User: The target is the divalent-cation tolerance protein CutA from Gemmatimonas: MTTPVSSSLPDAADASDPVVVALAALPPDLDARAFARGLLEARLVACVSLLPGATSVYRWQGTIEESAETIALLKTTARRVPLLREHMLSQHPYDVPELLVLETSDGLPAYLQWVREEVA

The starting design is a 91-residue minibinder: SERERLKRRIEKRKQIVELVEEVLANPEDKKESRKKLEEIRILNNHASTRKQSSLLHKARSTDVSLEEFVEYLEEMKKVVKQMIEIHEKEL

The two are predicted to dock like this:
Amino acid sequence: MTTPVSSSLPDAADASDPVVVALAALPPDLDARAFARGLLEARLVACVSLLPGATSVYRWQGTIEESAETIALLKTTARRVPLLREHMLSQHPYDVPELLVLETSDGLPAYLQWVREEVA
Amino acid sequence: SERERLKRRIEKRKQIVELVEEVLANPEDKKESRKKLEEIRILNNHASTRKQSSLLHKARSTDVSLEEFVEYLEEMKKVVKQMIEIHEKEL
């Protein structure tokens, strides 16, 4: 038994387009909710989870430093990643934004399809 | 383009240095300092590093002493000037 796929849209969501989670770090003084809205309005992501209260620990010119940051989990698809990268390069406060793309191995089918539909 | 991004980063950082120098000329004026730090926050968009953002965040803390405030701004000026030099070499 197969369910008919609606084809009224010129670019229907492709079930073979993998859902991915992009991991980003945002500076503490950025309006993270406004940044997330911009991504959603551009249809680059279906959902952003903002996790405040993170500490990034890193080496800067020989010294170990700590910075407060917000971690962002961006739910989108592999097909959107190139545009997401360009958006981060043009809109993120850092010269070199942290943006890591993580493939999903599985998920609830209706949720995965919703993500694909929202960024199609 | 990459070249246009570098030029924009350099220009924004030069403006940040000017604002930092203005704050350092009269750092005890809290109202003016806050206004200029908000201008710096806006300029940091696509012209910042973790270190720049961390220093700005510390300088905007409600519990910062005048001595700490001046120290954070002096370090910010140093870091921003260093990034200008790095990006100018990449041009």

How does it sit?

Expert: The binder has four helices. Its Arg9 and Arg13 form salt bridges with target Asp95, while its Ser48 loop hydrogen-bonds to the backbone there. Binder Arg50 pairs with target Glu69 and Glu98, and binder His57 and Arg60 meet target Asp29. All structures and binding outcomes here are computed, not measured.

User: What do Arg9Lys and Leu56Glu do to this first template?

Expert: Together they are predicted to be deleterious. Lysine keeps the salt bridge to target Asp95 but loses arginine's hydrogen bond to that residue's backbone. Binder position 56 only grazes target Asp29 either way.

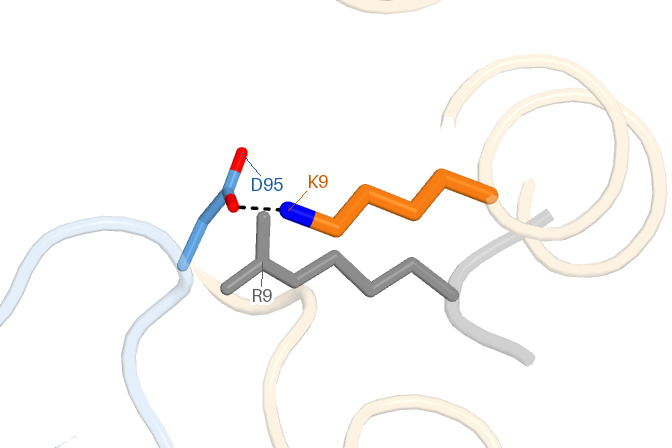
Arg9Lys beside target Asp95, with the old side chain gray, the new one orange and target residues blue. The close-ups each come from a single predicted structure, whose polar contacts are dashed; a bond that most other predictions lack is treated as absent in the text.

User: What about Asn45Trp with Ser48Phe?

Expert: Predicted binding is greatly reduced, and no reliable complex emerges. Both original residues lie against target Pro93, where aromatic rings may not fit.

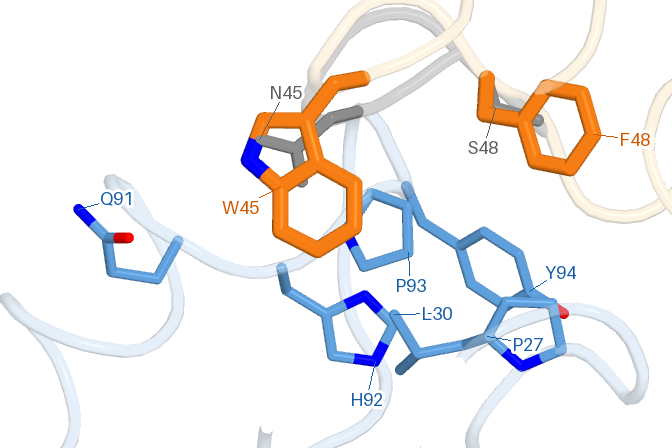
Asn45Trp and Ser48Phe near target His92, Pro93 and Tyr94.

User: And Ser53Arg with Gln82Ile?

Expert: This variant comes out far behind in the prediction. Its placement is uncertain, but arginine may crowd target Pro27 and Tyr94, and isoleucine cannot reproduce glutamine's hydrogen bond to target Gln61.

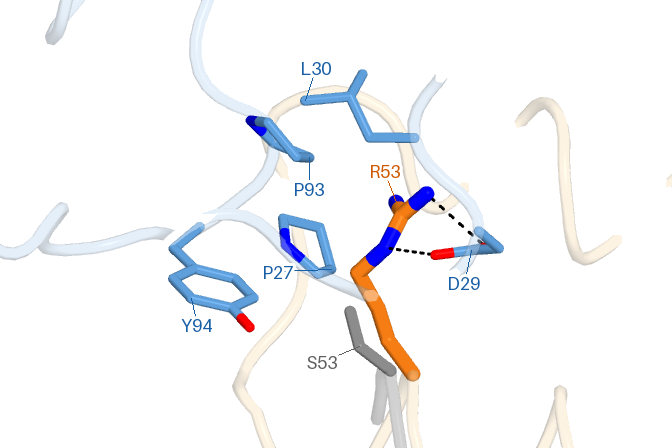
Ser53Arg near target Pro27, Asp29 and Tyr94.

User: How does His46Lys fare?

Expert: It is predicted to be strongly beneficial and enters the template. Histidine rests against target Ser90 and makes a backbone hydrogen bond to target Pro93, whereas lysine only brushes that proline. Meanwhile, binder Arg5 gains hydrogen bonds to the target backbone at Leu89 and Asp95, and binder Arg9 shifts its backbone bond from target Asp95 to Pro93. Removing histidine may let the first helix settle better.

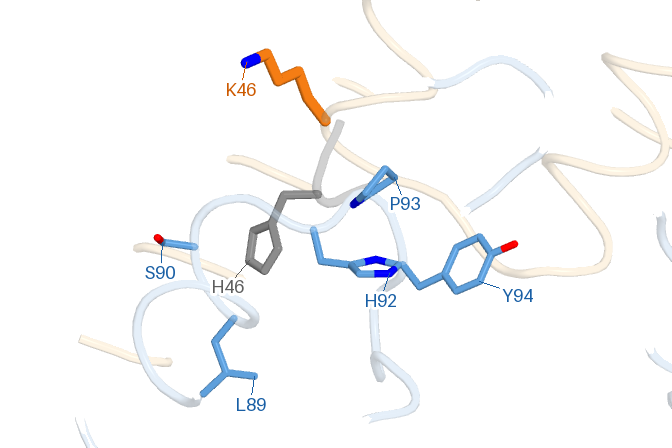
His46Lys near target Leu89, Ser90 and Pro93.

User: What follows from Ser53Leu and Gln82Thr?

Expert: The design is expected to be a much weaker binder. Leucine nestles against target Pro27 and Tyr94, and threonine contacts target Trp60 and Gln61 without the former hydrogen bond. The bonds just gained by binder Arg5 and Arg9 vanish, suggesting that the new packing displaces the first helix.

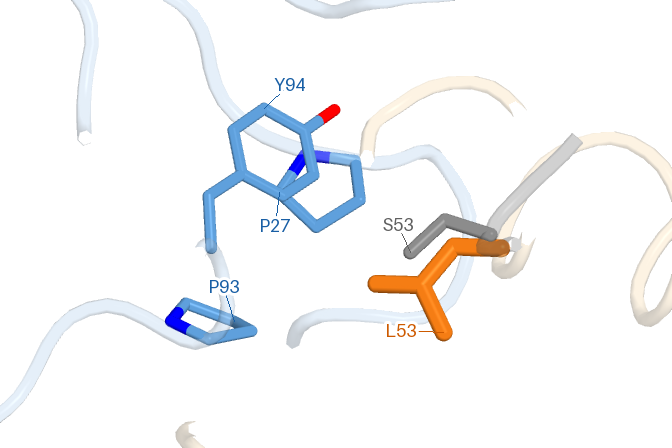
Ser53Leu beside target Pro27, Pro93 and Tyr94.

User: And Asn45Gln with Lys46Val?

Expert: The pair is predicted to be neutral, so the template stays. Glutamine touches target Leu30 more lightly than asparagine, while valine, like lysine, skims target Pro93. Lysine's charge therefore seems dispensable.

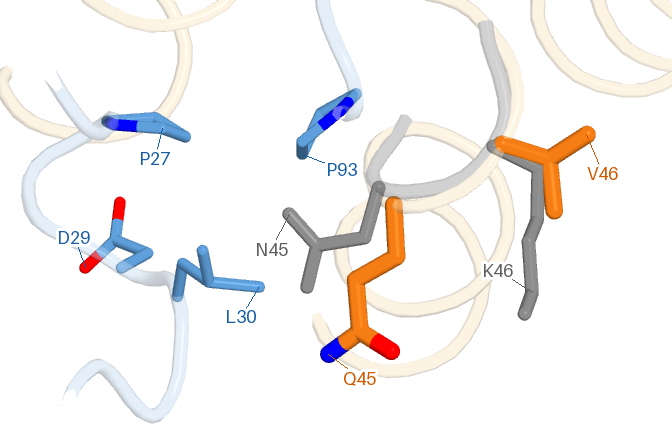
Asn45Gln and Lys46Val near target Leu30 and Pro93.

User: What happens with Ser48Arg and Ser53Val?

Expert: They are predicted to be strongly deleterious, leaving no dependable binding geometry. In the template, Ser48 bonds to the target backbone at Pro93 and Asp95, and Ser53 lies near target Tyr94. Such a close approach may require small residues.

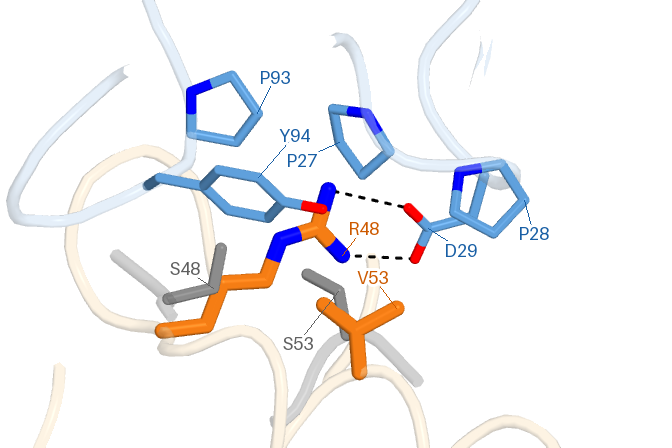
Ser48Arg and Ser53Val near target Pro27, Pro93 and Tyr94.

User: How about Arg50Lys with His57Leu?

Expert: Predicted binding is sharply reduced, and the binder cannot be placed reliably. Lysine retains the charge that suits target Glu69 and Glu98, while leucine cannot replace histidine's hydrogen bond to target Asp29. This step alone cannot separate their effects.

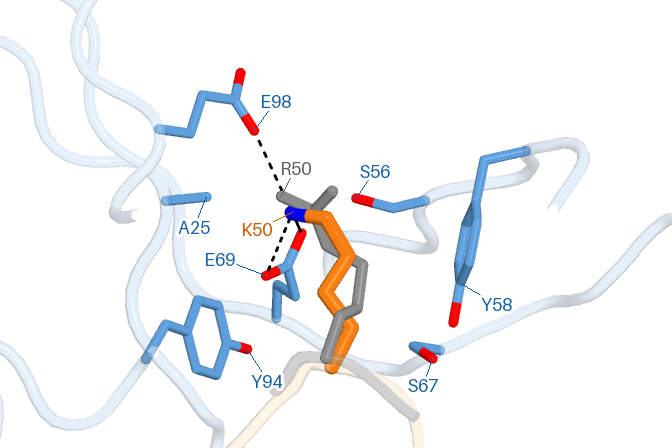
Arg50Lys among target Tyr58, Glu69, Tyr94 and Glu98.

User: What does Ser53Tyr do alone?

Expert: It comes out far behind in the prediction, with no trustworthy complex. Serine sits lightly against target Pro27, Asp29 and Tyr94. Since the arginine, leucine and valine variants also fall behind, limited room is a plausible explanation.

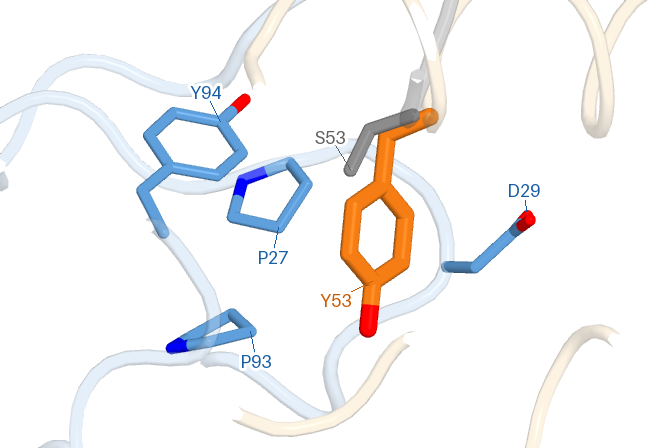
Ser53Tyr near target Pro27, Asp29 and Tyr94.

User: And Arg50Trp?

Expert: A much weaker binder is expected, and its position is unresolved. Arginine lies against target Tyr58 and Tyr94 while pairing with target Glu69 and Glu98. A bulky, uncharged ring probably suits this acidic pocket poorly.

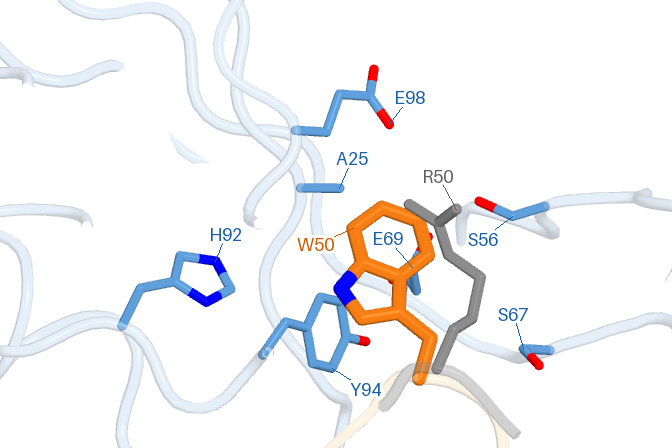
Arg50Trp laid onto the earlier design's pose, near target Glu69, Tyr94 and Glu98.

User: What about Arg8Tyr with Phe69Met?

Expert: Predicted binding is improved, and both substitutions join the template. Neither position steadily contacts the target before or after, although binder Arg9 now rests against target Asp95. The effect may be indirect, and neither substitution can be credited alone.

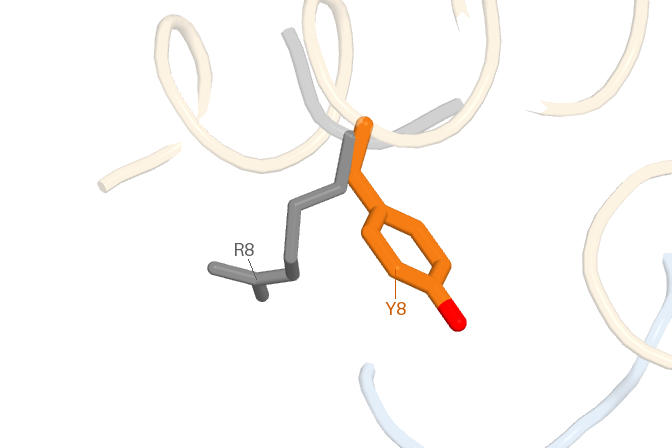
Arg8Tyr, with no target residue close enough to draw.

User: How does Asn45His fare?

Expert: It is predicted to be deleterious. Histidine preserves asparagine's hydrogen bond to the backbone of target Asp29 and its contact with target Leu30. However, binder Arg9 loses a bond to the backbone of target Tyr94, perhaps through a small shift in seating.

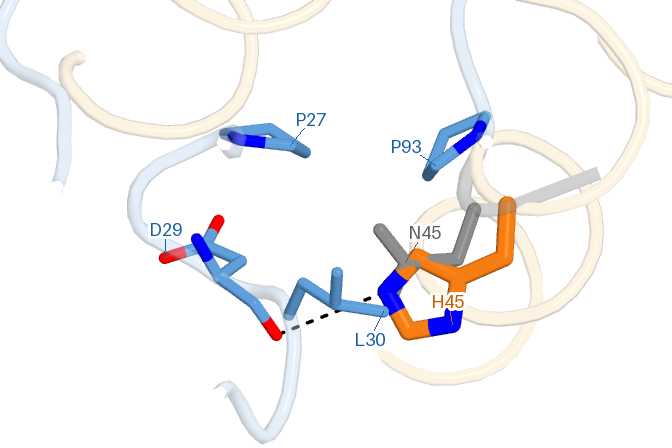
Asn45His beside target Asp29 and Leu30.

User: And Asn45Arg?

Expert: Here predicted binding is greatly reduced. Arginine still meets target Leu30, but both this position and binder Arg41 lose their bonds to the backbone of target Asp29. With glutamine tolerated earlier, the site appears to prefer a modest amide to larger groups.

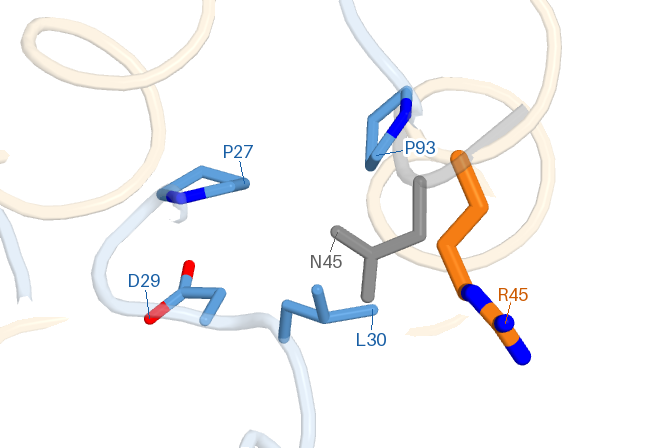
Asn45Arg beside target Asp29 and Leu30.

User: What comes of Arg41Pro with Lys46Ala?

Expert: The pair comes out far behind in the prediction, without a credible bound arrangement. Proline removes an arginine that bonds to target Asp29 and may distort the second helix. Alanine seems the less likely cause, since lysine hardly reaches target Pro93.

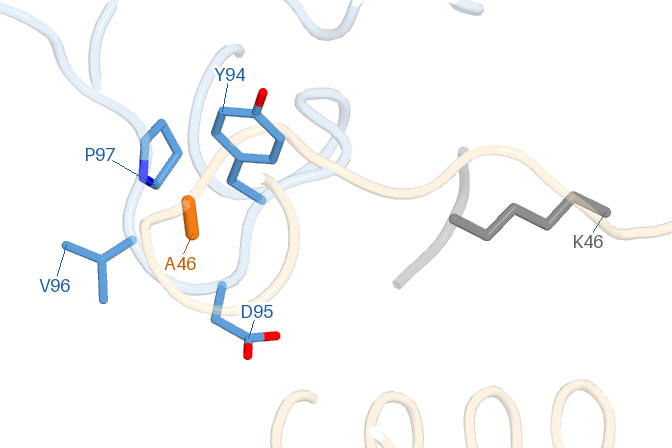
Lys46Ala laid onto the earlier design's pose, near target Tyr94 and Asp95.

User: What does Ser54Lys do?

Expert: Predicted binding is essentially unchanged, so serine stays. Lysine trades contact with target Ser67 for a salt bridge to target Glu65 and a bond to the backbone of target Glu66. The cost of desolvating and ordering lysine may offset these gains.

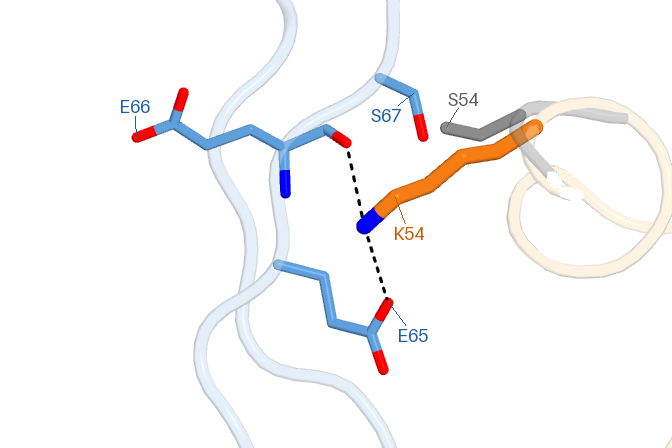
Ser54Lys beside target Glu65, Glu66 and Ser67.

User: And Arg50Lys with Arg60Lys?

Expert: This step is predicted to be neutral and is not carried forward. Binder Lys50 keeps the salt bridges to target Glu69 and Glu98, while binder position 60 loses its bridge to target Asp29. That tolerance points toward His57Leu as the likelier problem in the earlier pairing.

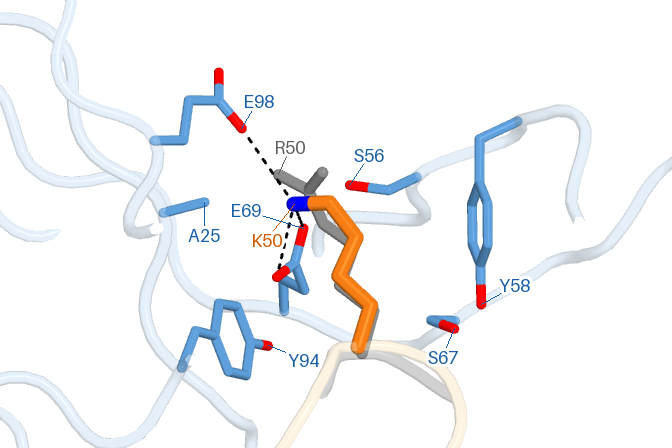
Arg50Lys among target Tyr58, Glu69, Tyr94 and Glu98.

User: How about Arg5Leu with Lys51His?

Expert: The variant is expected to be a weaker binder. Leucine forfeits arginine's bonds to the target backbone at Leu89 and Asp95. Histidine hydrogen-bonds to target Trp60 and Glu65 but lacks lysine's salt bridge, and binder Arg9 also rearranges. Either substitution could be responsible.

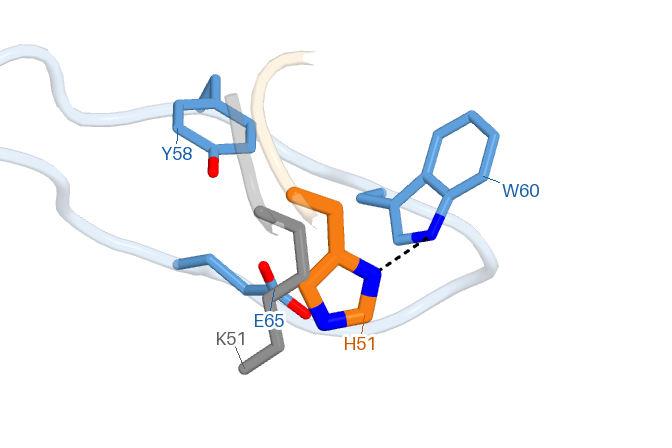
Lys51His beside target Tyr58, Trp60 and Glu65.

User: What about Ile16Met with Met76Leu?

Expert: They come out ahead in the prediction and join the template. Neither position has lasting target contact in either design, so contacts do not explain the gain. Altered packing within the binder is one possibility.

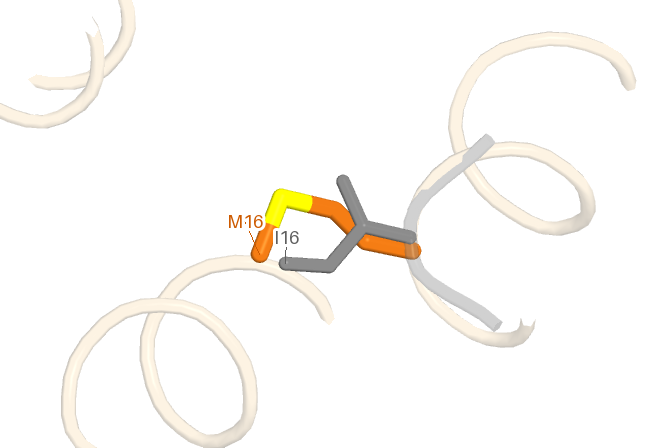
Ile16Met, with no target residue close enough to draw.

User: Which design is best overall?

Expert: The one carrying Arg8Tyr, Ile16Met, His46Lys, Phe69Met and Met76Leu has a confidently modelled interface and is predicted to bind far better than the start: SERERLKYRIEKRKQMVELVEEVLANPEDKKESRKKLEEIRILNNKASTRKQSSLLHKARSTDVSLEEMVEYLEELKKVVKQMIEIHEKEL

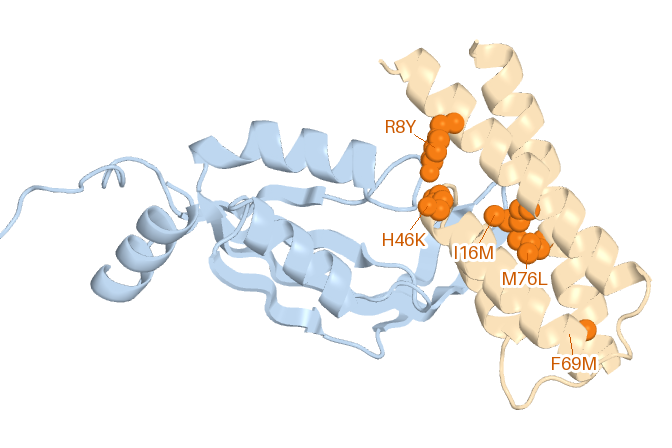
The final complex, with the target pale blue, the binder pale orange and substituted side chains as orange spheres.

User: What does this target want from a binder?

Expert: The predictions favor positive side chains facing its acidic residues: binder Arg9 and Arg13 at target Asp95, binder Lys51 at target Glu65, and arginine or lysine at binder position 50 between target Glu69 and Glu98. They also favor hydrogen bonds to the target backbone from binder Arg5, Arg9, Arg41, Asn45 and Ser48, with binder His57 bonding to target Asp29. Several of these preferences rest only on paired substitutions or modelled contacts.

On the binder, they favor keeping serine at 48 and 53 and avoiding histidine at 46, bulky groups at 45, tryptophan at 50 and probably proline at 41. Extra contacts do not guarantee better predicted binding, while substitutions away from the interface can improve it.